Substitutions in a minibinder against a RelE/ParE family toxin

The target is a bacterial type II toxin-antitoxin system toxin of the RelE/ParE family.

Target sequence: MKILHNKRRIQRTKRFARDIKKISESVQKEAFQISQKLADDIFHASLNVCSMTGLKGIYRVVIKKDYRMIFSFDRENLYLLRIGHRKDIYRKMEL

Starting binder sequence: EEEEEEEEIEESLASFAKEAEKLLKKMDEDSEIRPLVKKILRVLVRKAKKFGSPRQAIRLNLYFNMLIHIIENGGSREDLERLYRYIEENQ

In silico complex, binder last:
């Protein structure tokens, strides 16, 4: 049993819940693993986190090369906002 | 990295630096995190004056954004310490 020190609680939006249903189980599993790493440490060395241009406090992480998961955080929570293919998710954010 | 994204990142760096300075000025003088925020901001501003590549600019944008985000949303001293170490290690 792992002692959870400074780990953020994972919160998922309704949009994220809809997004996750549209992707393969393989991507879903990777997204879950990455979300656990983010909850533990948003600076985890294995993660490729970037900020979203023009969107303050909104970040993205790479999943299986071609997918992105969009998130935010505060002191206690990690908020999973969107997930999708890199081709689609950046266009949606610009609208 | 796309040129459109690079140009927006440069504008974001200037905007984030200005915003971070304003937040620092508004902090209580006895705030526990203020000295660390000031140290991080100095390092980021110095690096922003002389970034050498689009990849470096993207990293600086991330760091400024996270610094501001942590200050505004009750982030911990631990988050700031991790950010500082991450910046120093990725010079």
């Amino acid at each position: 049993m792992k002692i959870l020190h400074n780990k953020r609680r994972i919160q998922r939006t309704k949009r994220f819940a809809r997004d996750i249903k549209k992707i393969s189980e393989s991507v879903q599993k990777e997204a879950f693993q990455i979300s656990q790493k983010l909850a533990d440490d948003i600076f985890h060395a294995s993660l490729n986190v970037c900020s979203m241009t023009g969107l303050k406090g909104i970040y993205r992480v790479v999943i299986k090369k071609d997918y992105r998961m969009i998130f935010s955080f505060d002191r206690e929570n990690l908020y999973l906002l969107r997930i999708g293919h890199r081709k689609d998710i950046y266009r949606k954010m610009e609208l | 990295e796309e040129e459109e994204e690079e140009e927006e990142i440069e504008e974001s760096l200037a905007s984030f630096a200005k915003e971070a300075e304003k937040l620092l000025k508004k902090m209580d003088e006895d705030s526990e995190i203020r000295p660390l925020v000031k140290k991080i901001l100095r390092v980021l501003v110095r690096k922003a004056k002389k970034f050498g590549s689009p990849r470096q600019a993207i990293r600086l944008n991330l760091y400024f954004n996270m610094l501001i985000h942590i200050i505004e949303n009750g982030g911990s001293r631990e988050d700031l310490e991790r950010l500082y170490r991450y910046i120093e290690e990725n010079q």

All structures and binding effects described here are computed predictions, not experimental measurements.

The first candidate is E78Q/R82Y. In the binder's fourth helix, Glu78 grazes target His5 and Asn6, while Arg82 rests against target Asp41 and Phe43 and forms a salt bridge with Asp41. Does predicted binding drop?

Result: Yes, it drops, and the starting design remains the incumbent, the best so far. The candidate has no reliable pose. Tyrosine cannot form the salt bridge, which may matter, but the two substitutions are not tested separately.

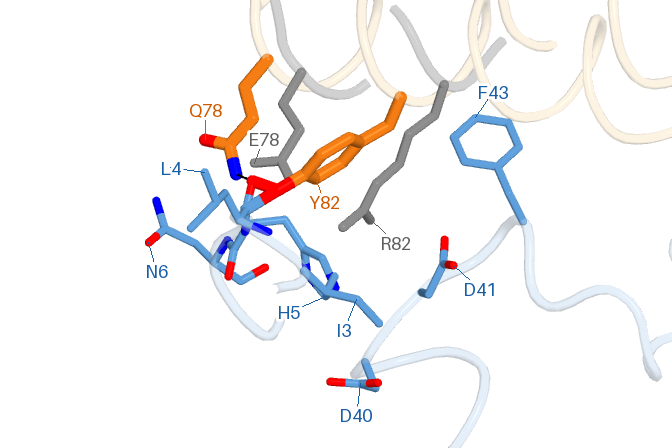
R82Y and E78Q near target His5, Asn6, Asp41 and Phe43, with old side chains gray, new ones orange and target residues blue. Dashes in these pictures mark polar contacts in a single prediction; the text follows the consensus of the predictions, so the two can differ.

Next comes I68A/D79V. Binder Ile68, in the third helix, only brushes target Lys56, and Asp79, in the fourth, forms a salt bridge with target Arg8. How is this candidate predicted to fare against the incumbent?

Result: It fares worse, with no dependable placement on the target. Valine leaves Arg8 without its charged partner, and alanine may support the helix packing less well than isoleucine. Either could be responsible.

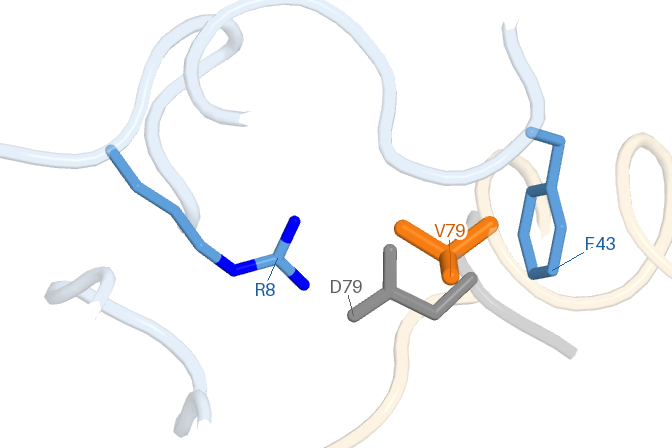
D79V with target Arg8 and Phe43.

I70V/D79N alters binder Ile70, which lies against target Phe73 from the third helix, and Asp79, the partner of target Arg8. Is binding expected to be compromised?

Result: Yes, it is compromised, and the pose is uncertain. Asparagine keeps aspartate's shape but not its charge, and valine is a carbon short of isoleucine. Both candidates that neutralize Asp79 lose ground, which suggests that the charge helps, though each carries a second substitution.

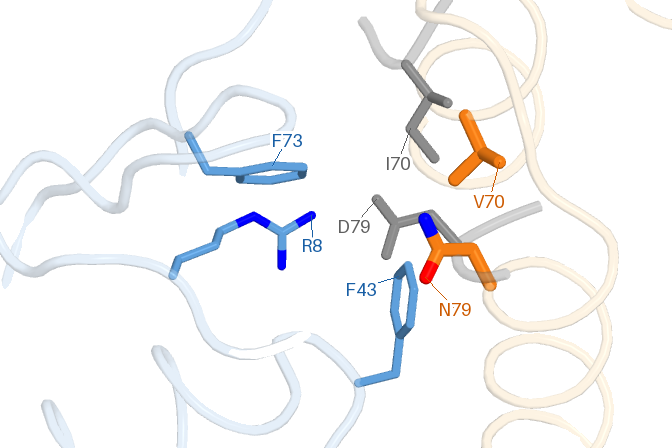
D79N and I70V with target Arg8, Phe43 and Phe73.

E8Y/N65W introduces two aromatic side chains. Binder Glu8, in the first helix, touches target Thr53. Asn65, in the third, sits against target Ser51 and Tyr59 and hydrogen bonds to the tyrosine. Is this candidate predicted to bind more strongly?

Result: No, it appears to bind more weakly, and no convincing pose emerges. Tryptophan may be too bulky for the polar contact at Tyr59, but a cost from binder Tyr8 cannot be excluded.

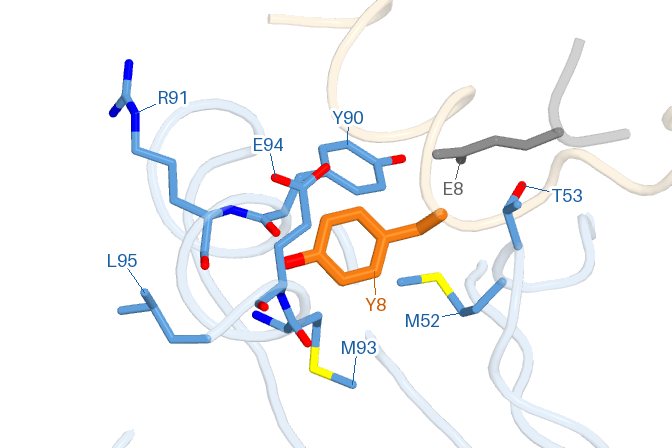
E8Y, laid onto the earlier design's pose, with target Met52, Thr53 and residues near the target's C terminus.

E72R reverses a charge in the binder's third helix, where Glu72 forms a salt bridge with target Lys56. Could it boost the predicted affinity?

Result: No, binding likely stays level, and the incumbent is kept. Arg72 now places a positive charge near Lys56, without evident penalty. This salt bridge seems dispensable, perhaps because binder Glu19 also pairs with Lys56 in the starting design.

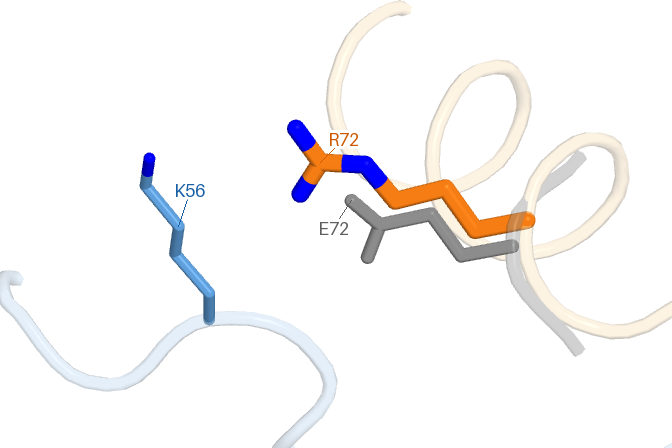
E72R with target Lys56.

L62K replaces a leucine of the binder's third helix that nestles against target strand residues Val49, Cys50, Ser51 and Tyr59. In what direction, if any, does it move predicted binding?

Result: Downward, and the binder no longer has a well-defined pose. Leucine's branched hydrocarbon suits this largely nonpolar patch, whereas lysine probably pays to bury a charge with no acidic partner.

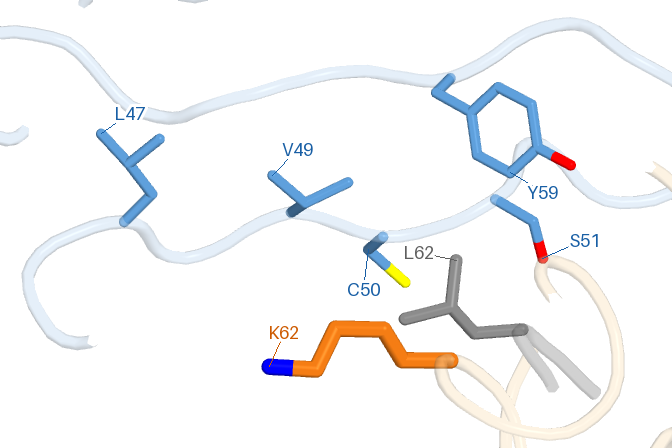
L62K with target Leu47, Val49, Cys50, Ser51 and Tyr59.

E8V/L62K combines that lysine, in place of the leucine on the target's strands, with valine in place of binder Glu8, the neighbor of target Thr53. Does modelled binding fall relative to the incumbent?

Result: Yes, it falls, again without a trustworthy pose. L62K alone is already unfavorable, so all we learn about Val8 is that it does not rescue it.

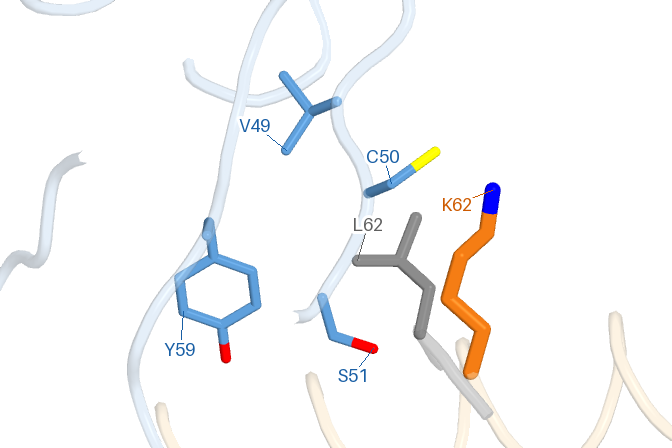
L62K with target Val49, Cys50, Ser51 and Tyr59.

N65S/M66F changes adjacent residues in the binder's third helix. Asn65 touches target Ser51 and hydrogen bonds to Tyr59, while Met66 lies against target Phe43 and Tyr59. How does the pair compare with the incumbent in the predictions?

Result: It fares better and becomes the incumbent. Ser65 hydrogen bonds to target Tyr59, with a backbone hydrogen bond as well, and Phe66 reaches target Ile42 and Phe73 in addition to Phe43 and Tyr59. Binder Asn61 loses its hydrogen bond to target Ser51. Plausibly the new ring fills an aromatic hollow while the small serine preserves the polar link, but the credit cannot be divided.

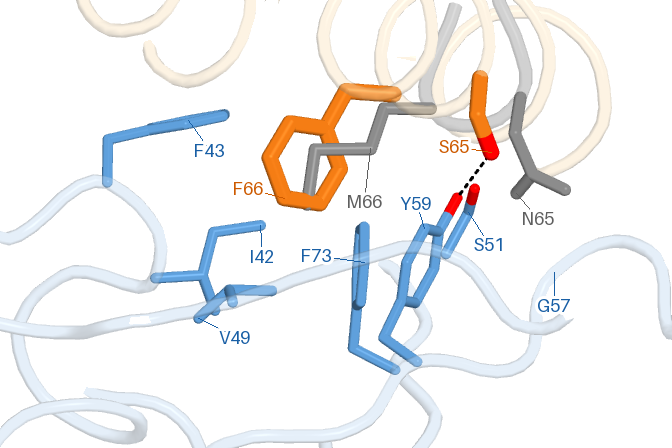
M66F and N65S with target Ile42, Phe43, Ser51, Tyr59 and Phe73.

R82M/Y86M alters the binder's fourth helix. In the new incumbent, Arg82 hydrogen bonds to target His5 and the backbone of Asp40, and both Arg82 and Tyr86 lean on target Phe43. Does the change compromise predicted binding?

Result: Yes, it does. Both methionines still touch Phe43, and Met82 touches His5, but the arginine's hydrogen bonds are gone and binder Phe66 loses contact with target Ile42. Nonpolar contact alone seems a poor replacement for the polar group, the ring, or both.

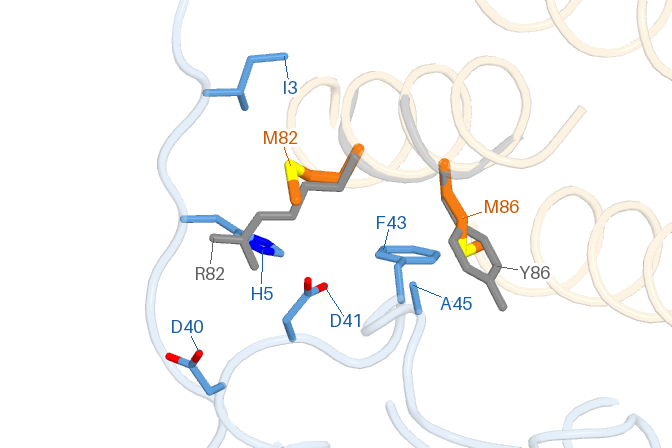
R82M and Y86M with target His5, Asp40, Asp41 and Phe43.

F66K puts lysine where binder Phe66 meets target Ile42, Phe43, Tyr59 and Phe73. Is the candidate predicted to bind more strongly?

Result: No, it appears to bind far more weakly, with no credible pose. The likely cause is that a flexible, charged chain replaces a ring in hydrophobic surroundings. This single substitution marks position 66 as a key anchor.

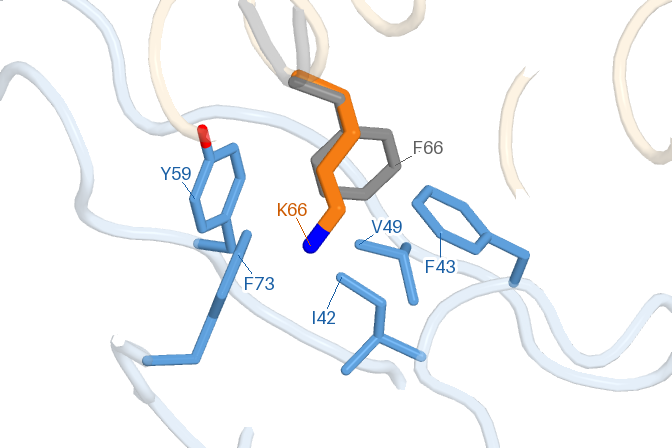
F66K, laid onto the earlier design's pose, with target Ile42, Phe43, Val49, Tyr59 and Phe73.

In K26E/E78D, binder Lys26, in the first helix, has no lasting contact with the target, and Glu78 just skims target Leu4, His5 and Asn6. Could these substitutions raise the computed affinity?

Result: Yes, they likely raise it, and both enter the incumbent. Neither new residue makes a persistent target contact, and binder Arg82 loses its hydrogen bond to the backbone of target Asp40, so the contacts do not explain the gain. A more negative binder might suit this lysine- and arginine-rich target, but that is conjecture.

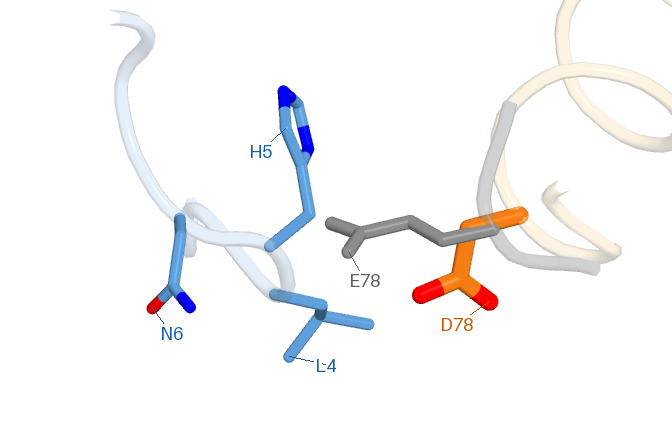
E78D with target Leu4, His5 and Asn6.

Y86R exchanges the binder tyrosine that rests on target Phe43 for arginine. Which way, if at all, does predicted binding move?

Result: Sharply downward. Yet Arg86 touches target Phe43, His44 and Ala45 and hydrogen bonds to the Phe43 backbone, while binder Arg82 regains its bond to target Asp40. More contacts need not mean a better design. Tyrosine's ring may fit Phe43 in a way that the charged chain cannot.

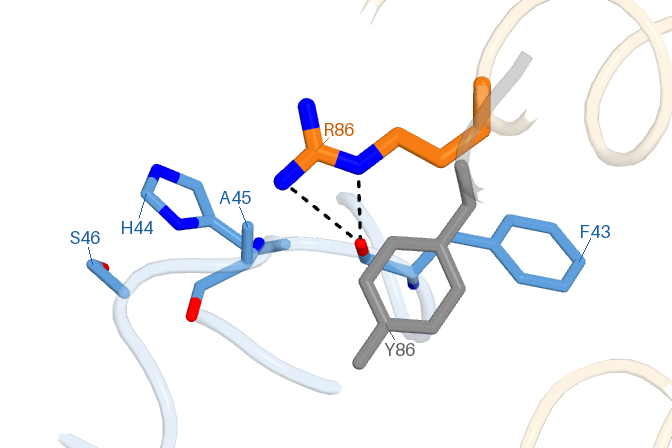
Y86R with target Phe43, His44, Ala45 and Ser46.

I58M/G74A involves binder Ile58, in the third helix, which grazes target Cys50, and Gly74, in the following loop, which makes a backbone hydrogen bond with target Arg75. Does predicted binding drop?

Result: Yes, it drops steeply. Met58 still grazes Cys50, but Ala74 only brushes Arg75 and the hydrogen bond is lost, although binder Arg82 recovers its bond to target Asp40. Glycine may permit a backbone turn that alanine resists, though Met58 could share the blame.

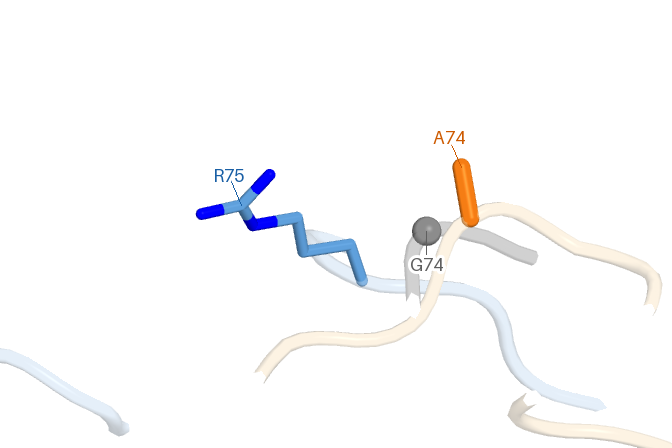
G74A with target Arg75.

N73I changes the end of the binder's third helix, where Asn73 makes only glancing contact with target Asp74 and Arg75. How is it expected to fare against the incumbent?

Result: It fares better and takes over as the incumbent. Ile73 settles against target Phe73, Asp74 and Arg75. Its branched, nonpolar side chain probably extends the hydrophobic interface over the ring and the carbon portions of the two charged residues.

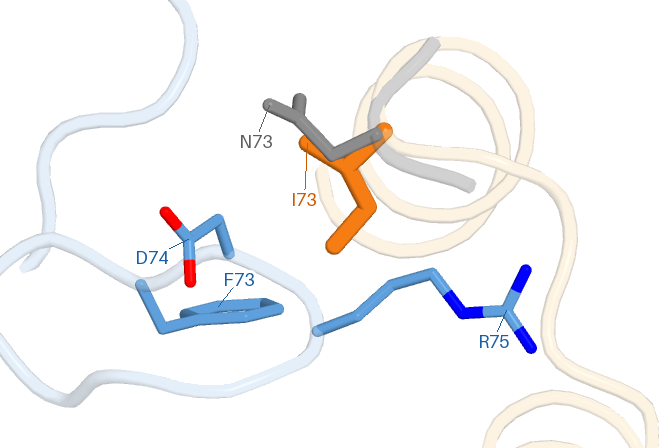
N73I with target Phe73, Asp74 and Arg75.

F51I replaces a binder loop residue, Phe51, that has no consistent contact with the target. Is predicted binding compromised?

Result: No, binding is intact and about equal, so the incumbent stays. Ile51 also makes no sustained contact, which fits a position outside the interface.

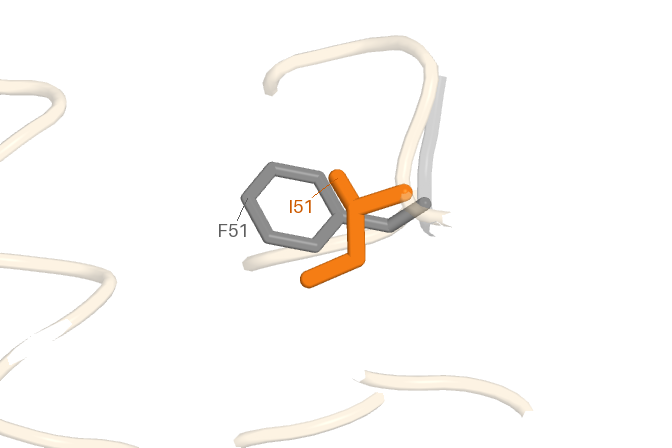
F51I, with no target residue close enough to be drawn.

Y86W enlarges the binder's aromatic side chain that lies against target Phe43. Is this candidate predicted to bind more strongly?

Result: No, it appears to bind more weakly. Trp86 still meets Phe43, but the pose shifts. Binder Phe66, Ile70 and Arg82 gain contacts with target Val49, Phe43 and Asp41, respectively, while binder Leu62 loses Val49. Since arginine also does worse here, as does methionine alongside R82M, tyrosine's particular size and shape seem to matter.

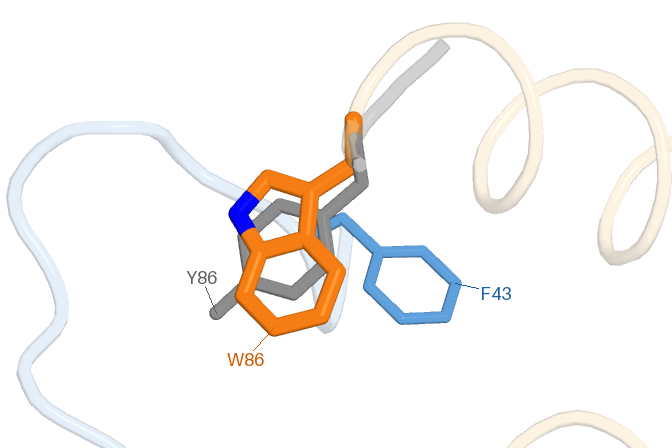
Y86W with target Phe43.

The best design overall carries K26E/N65S/M66F/N73I/E78D. It is predicted to bind far better than the starting design, with a confidently modelled interface.

Final binder sequence: EEEEEEEEIEESLASFAKEAEKLLKEMDEDSEIRPLVKKILRVLVRKAKKFGSPRQAIRLNLYFSFLIHIIEIGGSRDDLERLYRYIEENQ

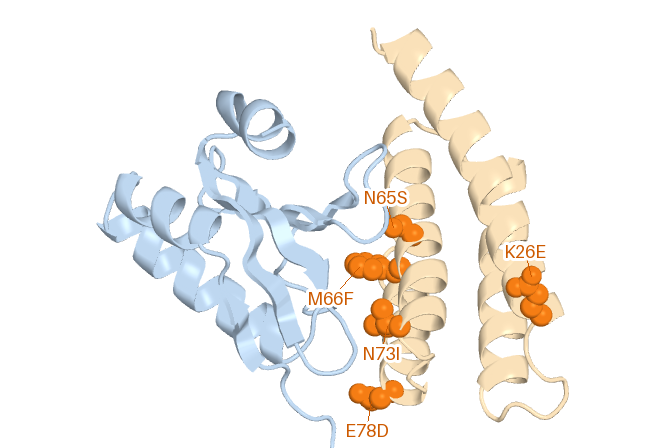
The whole final complex, with the target pale blue, the binder pale orange and side chains that differ from the start as orange spheres.

The predictions favor a binder whose third and fourth helices cover the target's Phe43, Tyr59 and Phe73 with well-fitted nonpolar side chains. Single substitutions give the clearest support to binder Leu62 on the strand around target Val49, Phe66 among the aromatic rings, Ile73 beside target Phe73, and Tyr86 on target Phe43. Binder His69, Ile70 and Leu83 complete this surface in the model.

Polar contacts rest on less direct evidence. The favored design has a small hydrogen-bonding serine at binder position 65 for target Tyr59, glycine at 74 for the backbone bond with target Arg75, aspartate at 79 for target Arg8, and arginine at 82 for target Asp41. Binder positions 51 and 72 tolerate the changes tried, and acidic residues at 26 and 78 are favored together for unclear reasons. The predictions argue against lysine at 62 or 66, against arginine or tryptophan at 86, and, more tentatively, against bulk at 65, replacing Gly74, or removing the charges at 79 and 82.